Interviewer: The target is a MoaD/ThiS family protein from the TACK group.

Target sequence: MRETIKVSIAGDDVELPANTRLSDLYDLLGFSRWEILLLINGKPCSDDRYLEEGDLITWIRITYHESPVRDG

Starting antibody Fv, numbered sequentially along each chain: VH: EVQLVQSGAEVKKPGSSVKVSCKASGYTFSQHPLSWVRQAPGQGLEWMGEILANTDSTYYAQKFQGRVTITADESTSTAYMELSSLRSEDTAVYYCARLSVKLGLALDYWGQGTLVTVSS VL: NFMLTQPHSVSESPGKTVTISCTRSSGPISGPRLQWYQQRPGSAPTTVIYRANKRPSGVPDRFSGSIDSSSNSASLTISGLKTEDEADYYCQSGDYSFSDYVFGGGTKLTVL

Here is the predicted structure of the unmutated complex.
Amino acid sequence: MRETIKVSIAGDDVELPANTRLSDLYDLLGFSRWEILLLINGKPCSDDRYLEEGDLITWIRITYHESPVRDG
Amino acid sequence: EVQLVQSGAEVKKPGSSVKVSCKASGYTFSQHPLSWVRQAPGQGLEWMGEILANTDSTYYAQKFQGRVTITADESTSTAYMELSSLRSEDTAVYYCARLSVKLGLALDYWGQGTLVTVSS
Amino acid sequence: NFMLTQPHSVSESPGKTVTISCTRSSGPISGPRLQWYQQRPGSAPTTVIYRANKRPSGVPDRFSGSIDSSSNSASLTISGLKTEDEADYYCQSGDYSFSDYVFGGGTKLTVL
């Protein structure tokens, strides 16, 4: 019956297919797994984790050459 | 209604710094990434960097690494962009713009722009 | 790093159709992070196409977008041209290495 789920990605409500996995979001958003870590409800999760209704998705950027400058 | 309101125009000398503010309203400021984009007179758009306030993360375009600092004050819903060691080629309109994930990471709301003029 | 190349200008008559190209210099062009912006003189840009072929609410259906993988390019097509469509148009995509936003050089559309 349910064909879609609603999640929040960086403050936007987004409808996705009910069988969407975390790994699918990298392709959908065009993010590099070398540069971006997606978080579900503030926590890193397995790539195989299915998204669930109401999940809160955010990210951090990863850099290993020179740390980004953070002020604040 | 989402609004981004920027500080007024500035005239600066080479070698100095400028700090442009961007006050957000109409949405939860900390939850949406905010980018800074500049446009030199008669030229195209150039992305400078972004801040993701809810993860305390900032990211800078390689061209500006070391000269740009982007910060945010969640209590006032205001972002700041500081560009140091100014040169005449930094003369541009500076925009803040909100990133929208539902629009494929497009910048969906833009501030009015802030003209920064760097003259000797 | 990659570049997005657009023609410097295009022109066409009211009621006709124009297509503005956006060619990526290296690496495959990516639909999920490909946007088109319209900028009228003195104004900030606005989004007219996202994810290569989607329209935000309020953008007329005469605006459309496409990808051609064989030429590694995106296209913005505006049919039924109106004088109000006269503006600069920018394509934009991301740089996967640092998630940077890369803009094309812009195309001035003149409606004659």

Designer: Every structure and binding effect here is a computer prediction, not a measurement.

Interviewer: What comes of histidine in place of heavy Leu105, aspartate in place of light Ser97 and glycine in place of light Ser99?

Designer: The candidate is predicted to bind worse. Heavy Leu105 originally rests against target Phe31, while the serines make little contact. Losing that hydrophobic pairing may matter, but the new complex is too uncertain to interpret.

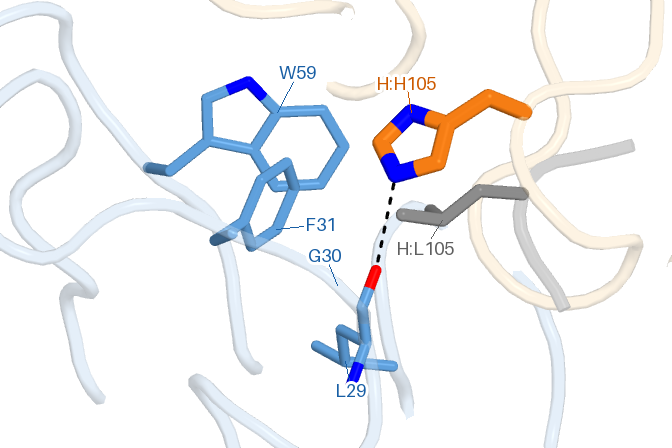
Histidine in place of heavy Leu105 near target Phe31, with the old side chain gray, the new one orange and target residues blue. Only one of the repeated predictions is pictured each time, with dashes for its possible hydrogen bonds; the description keeps to bonds found in a majority of the models.

Interviewer: And tyrosine in place of heavy Ser100, phenylalanine in place of heavy Val101 and leucine in place of light Tyr96?

Designer: Predicted affinity decreases. The original heavy residues hydrogen-bond to target Asp12, the valine also meets target Ile9 and Trp59, and light Tyr96 touches target Phe31. Larger rings may crowd the heavy loop, though no reliable structure emerges.

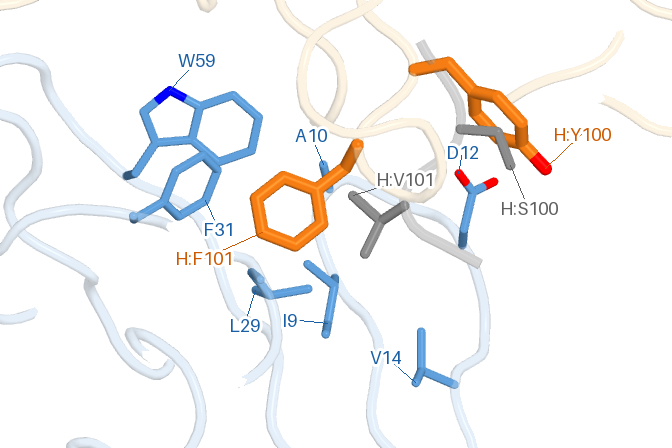
Phenylalanine and tyrosine in place of heavy Val101 and Ser100, near target Ile9 and Asp12.

Interviewer: What about isoleucine in place of heavy Leu52, lysine in place of heavy Ser100 and tyrosine in place of heavy Lys102?

Designer: This is a poorer predicted binder, so the starting design remains the current lead. Two hydrogen-bonding partners of target Asp12 are replaced, and their successors cannot be placed with confidence.

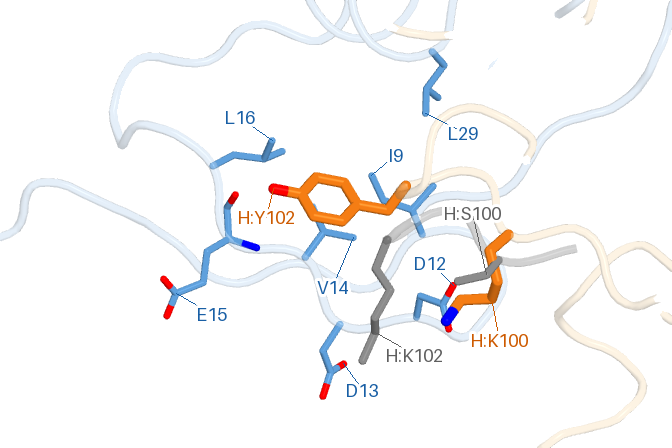
Tyrosine and lysine in place of heavy Lys102 and Ser100, overlaid on the earlier pose near target Asp12 and Asp13.

Interviewer: Take lysine in place of heavy Gln31, tyrosine in place of heavy Pro33 and lysine in place of light Pro32.

Designer: The modelled interaction gets much stronger, and all three substitutions enter the current lead. Heavy Tyr33 keeps proline's contacts with target Ala10 and Trp59 and adds a hydrogen bond to the latter's backbone. Where proline only grazes the surface, light Lys32 forms a salt bridge and hydrogen bond with target Asp27. Heavy Lys31 retains a backbone bond to target Gly11. The added polar contacts plausibly help, but no substitution is isolated.

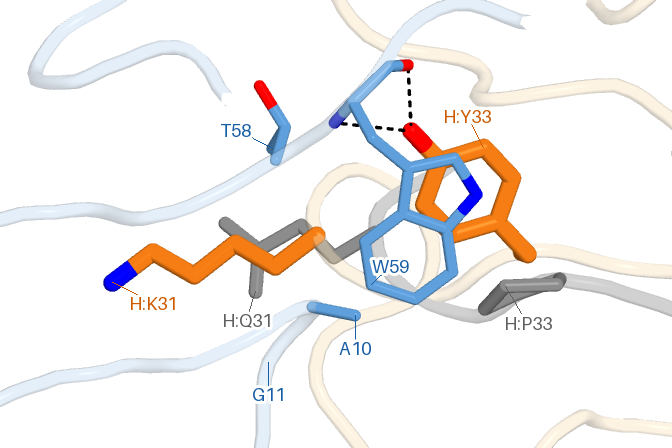
Tyrosine and lysine in place of heavy Pro33 and Gln31, near target Ala10, Gly11 and Trp59.

Interviewer: How about arginine in place of heavy His32, asparagine in place of heavy Asp56 and tyrosine in place of light Lys32?

Designer: That is computed to be unfavorable. Heavy Arg32 gains a salt bridge to target Asp12, but light Tyr32 loses both bonds to target Asp27, possibly a poor trade. Heavy position 56 stays out of contact.

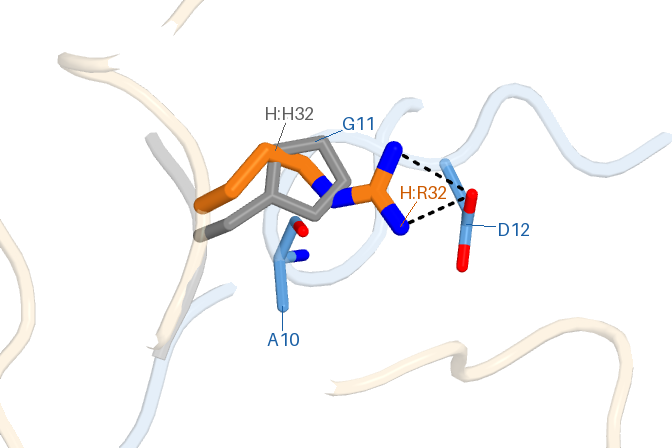
Arginine in place of heavy His32, near target Ala10, Gly11 and Asp12.

Interviewer: And lysine in place of heavy Ser57, glutamine in place of heavy Thr58 and aspartate in place of light Arg33?

Designer: The modelled interaction gets weaker. Light Arg33 lies near the similarly charged target Arg61, but also against target Gly30 and Phe31. Aspartate loses that packing, and light Lys32 loses its salt bridge, which may outweigh the contacts gained elsewhere.

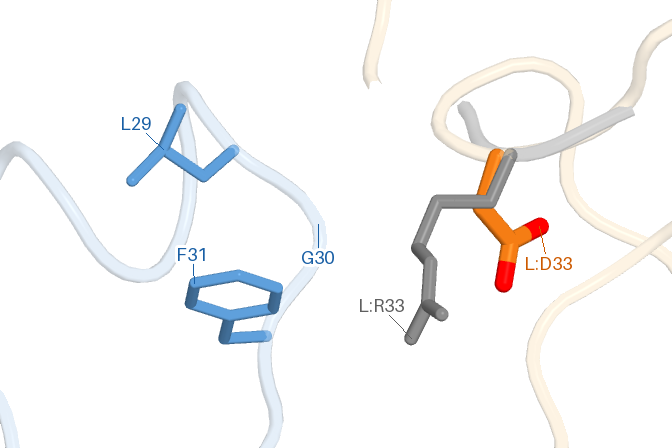
Aspartate in place of light Arg33, near target Gly30 and Phe31.

Interviewer: What follows from glutamine in place of heavy Tyr59, arginine in place of light Lys32 and tryptophan in place of light Arg51?

Designer: Predicted affinity decreases. Glutamine keeps contact with target Arg61 but not Thr63, and the light positions lose their bonds to target Asp27 and Leu28. Positive charge alone evidently does not preserve lysine's salt bridge.

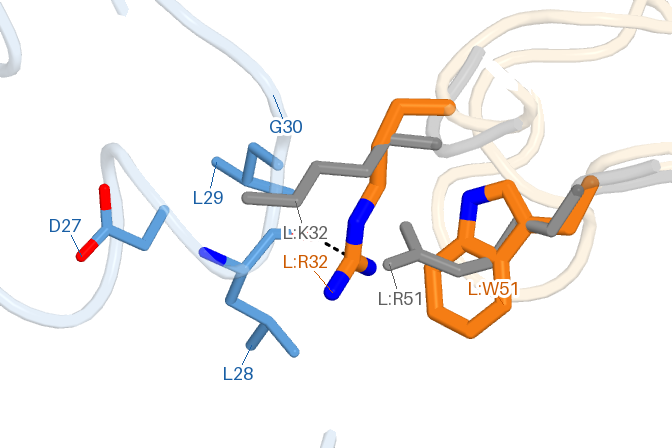
Arginine and tryptophan in place of light Lys32 and Arg51, near target Asp27 and Leu28.

Interviewer: Consider aspartate in place of heavy Tyr33, tryptophan in place of light Tyr96 and methionine in place of light Asp100.

Designer: It is predicted to bind far worse. The substitutions remove tyrosines lying against target Trp59 and Phe31, plus a salt bridge to target Arg61. With no dependable new structure, the cause stays open.

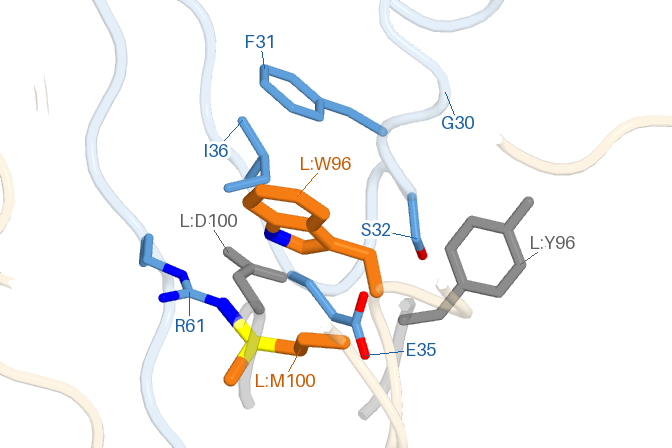
Tryptophan and methionine in place of light Tyr96 and Asp100, near target Phe31, Glu35 and Arg61.

Interviewer: What about histidine in place of heavy Tyr59, valine in place of light Arg33 and aspartate in place of light Tyr101?

Designer: That makes a poorer predicted binder. Light Asp101 gains a salt bridge to target Arg61, but histidine loses target Thr63 and valine loses target Phe31. The antibody shifts, and light Lys32 releases target Asp27 and Gly30.

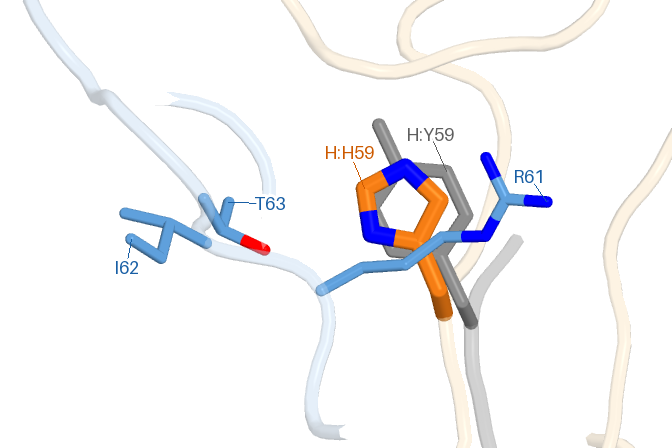
Histidine in place of heavy Tyr59, near target Arg61 and Thr63.

Interviewer: And tyrosine in place of heavy His32, glutamate in place of light Asp100 and proline in place of light Tyr101?

Designer: Together they are computed to be unfavorable. Heavy Tyr32 adds hydrogen bonds to target Gly11 and Asp12. However, light Glu100 loses aspartate's salt bridge to target Arg61, and light-chain links to target Asp27 and Leu28 break, perhaps costing more.

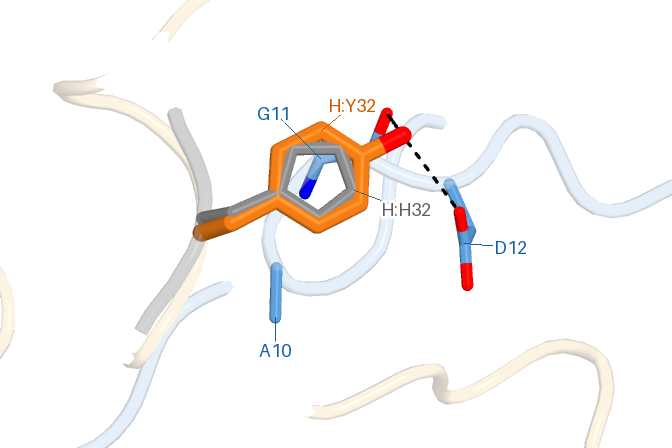
Tyrosine in place of heavy His32, near target Gly11 and Asp12.

Interviewer: On the light chain alone, what of histidine in place of Tyr96, isoleucine in place of Ser97 and glycine in place of Phe98?

Designer: The modelled interaction gets weaker. Histidine gives up tyrosine's contacts with target Phe31 and Ser32. Isoleucine touches target Glu35 and Tyr64, but backbone hydrogen bonds to that glutamate disappear, suggesting a less well-seated loop.

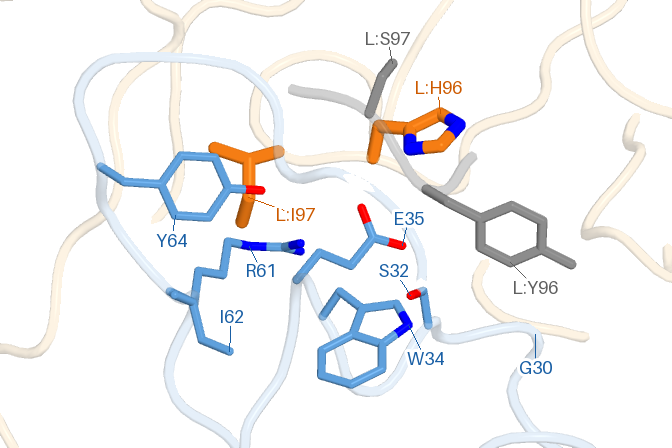
Histidine and isoleucine in place of light Tyr96 and Ser97, near target Glu35 and Tyr64.

Interviewer: Take alanine in place of heavy Thr58, and asparagine in place of both heavy Leu105 and light Tyr96.

Designer: Predicted affinity is essentially unchanged, and the current lead stays. Both asparagines lose contact with target Phe31. New hydrogen bonds may compensate, from heavy Asn105 to the target Leu29 backbone and from heavy Ser100 to target Asp12.

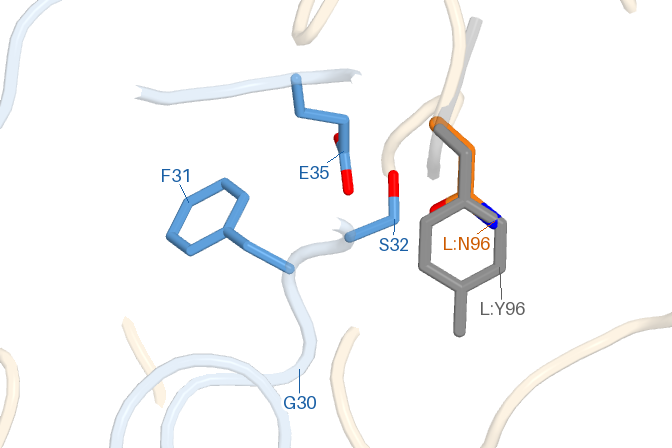
Asparagine in place of light Tyr96, near target Phe31 and Glu35.

Interviewer: What about tyrosine in place of heavy His32, leucine in place of heavy Asn54 and aspartate in place of light Gly94?

Designer: This candidate is predicted to bind better and becomes the current lead. Heavy Tyr32 again bonds to target Gly11 and Asp12, heavy Leu54 finds a new hydrophobic partner in target Leu56, and light Asp94 makes no lasting contact. The antibody shifts, so light Arg33 bonds to the backbone of target Leu29 and Gly30, while light Lys32 releases target Asp27. That salt bridge thus seems dispensable here. Since the same tyrosine appears in a poorer candidate, its companions probably matter.

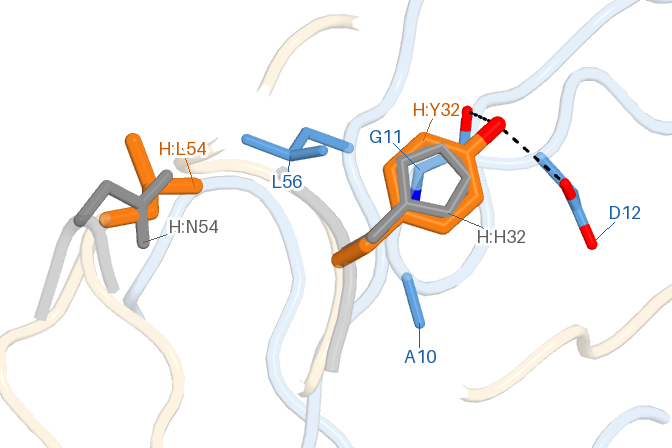
Tyrosine and leucine in place of heavy His32 and Asn54, near target Asp12 and Leu56.

Interviewer: On the heavy chain, what of tryptophan in place of Tyr59, tyrosine in place of Arg98 and methionine in place of Val101?

Designer: Predicted affinity decreases sharply. Methionine reaches target Leu29 but loses valine's contact with target Trp59, and tryptophan drops the hydrogen bond to the target Arg61 backbone. Bonds to target Asp12 and Asp13 also break, suggesting a disturbed heavy CDR3.

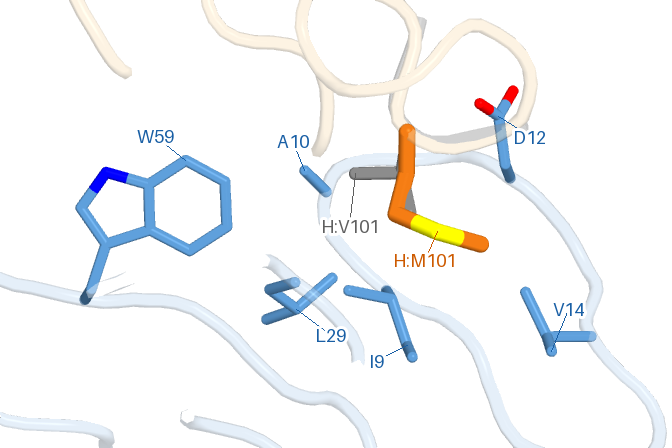
Methionine in place of heavy Val101, near target Ile9, Leu29 and Trp59.

Interviewer: And isoleucine in place of heavy Val101, phenylalanine in place of light Arg33 and serine in place of light Phe98?

Designer: It is a far poorer predicted binder. Isoleucine touches more of the target, but phenylalanine cannot reproduce arginine's hydrogen bonds or its salt bridge to target Glu35. The antibody shifts, and heavy Ser100 and Lys102 lose bonds to target Asp12 and Asp13, respectively.

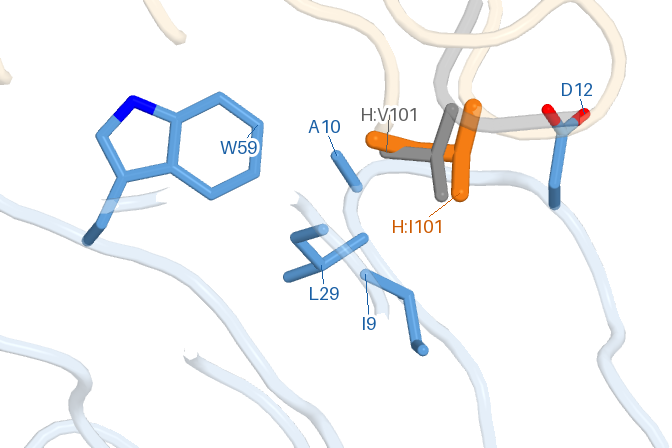
Isoleucine in place of heavy Val101, near target Ile9, Ala10 and Trp59.

Interviewer: How about asparagine in place of heavy Val101, glutamine in place of light Phe98 and aspartate in place of light Ser99?

Designer: The modelled interaction gets much weaker. Light Asp99 gains a salt bridge to target Arg61, but asparagine loses target Trp59. A polar amide probably suits that hydrophobic patch poorly.

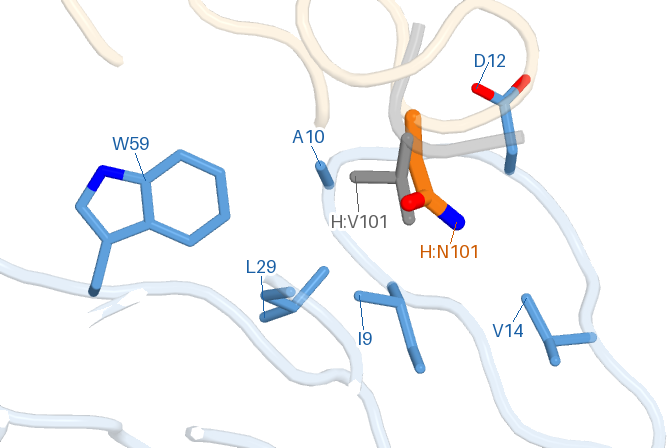
Asparagine in place of heavy Val101, near target Ile9, Asp12 and Trp59.

Interviewer: And glutamine in place of both heavy Val101 and light Ser99, with serine in place of light Phe98?

Designer: That is computed to be strongly unfavorable. Light Gln99 adds hydrogen bonds along target Arg61 to Thr63, yet heavy Gln101 loses target Trp59 and heavy Lys102 loses its bond to target Asp13. Valine's compact fit may be hard to replace.

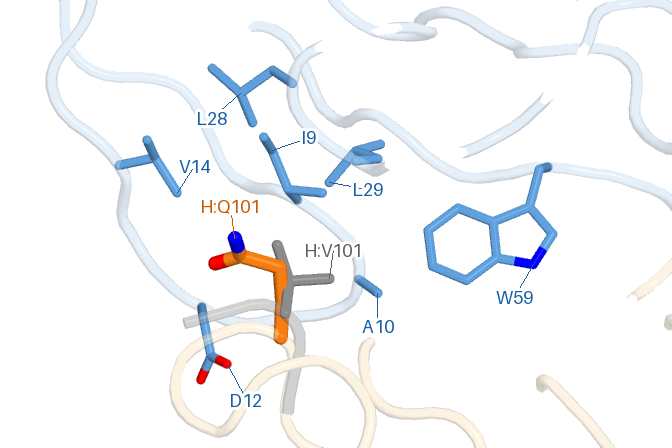
Glutamine in place of heavy Val101, near target Ile9, Leu29 and Trp59.

Interviewer: Which candidate is best overall?

Designer: The one carrying heavy Lys31, Tyr32, Tyr33 and Leu54 with light Lys32 and Asp94. It has a confidently modelled interface and is predicted to bind far better than the start.

Its sequence: VH: EVQLVQSGAEVKKPGSSVKVSCKASGYTFSKYYLSWVRQAPGQGLEWMGEILALTDSTYYAQKFQGRVTITADESTSTAYMELSSLRSEDTAVYYCARLSVKLGLALDYWGQGTLVTVSS VL: NFMLTQPHSVSESPGKTVTISCTRSSGPISGKRLQWYQQRPGSAPTTVIYRANKRPSGVPDRFSGSIDSSSNSASLTISGLKTEDEADYYCQSDDYSFSDYVFGGGTKLTVL

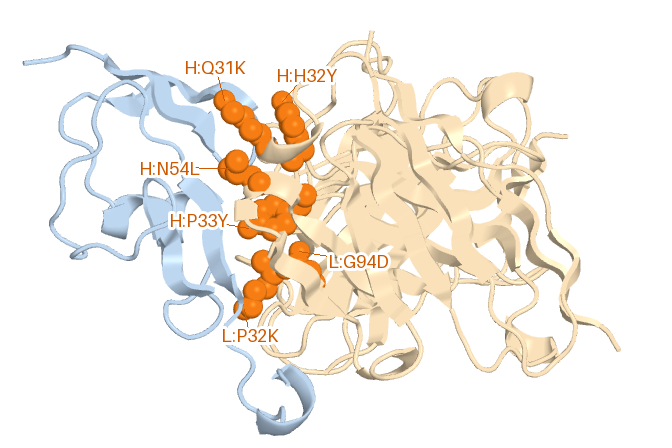
The final complex, with the target pale blue, the binder pale orange and side chains that differ from the start as orange spheres.

Interviewer: What does this target want from a binder?

Designer: The predictions favor tyrosines at heavy 32 and 33, which combine packing with hydrogen bonds around target Ala10 to Asp12 and Trp59, and a hydrophobic heavy 54 beside target Leu56. They favor compact valine at heavy 101 against target Ile9 and Trp59, flanked by heavy Ser100 and Lys102 holding target Asp12. Heavy Glu50 and Tyr59 supply an acid and an aromatic ring for target Arg61, while light Arg33 supplies hydrogen-bond donors and positive charge for target Leu29, Gly30 and Glu35. Heavy Leu105 and light Tyr96 cover target Phe31, though one polar alternative scores about the same.

The predictions discourage replacing heavy Val101, heavy Tyr59 or light Arg33, even when new salt bridges appear elsewhere. Because the substitutions always come in groups, each preference for a single position remains an inference.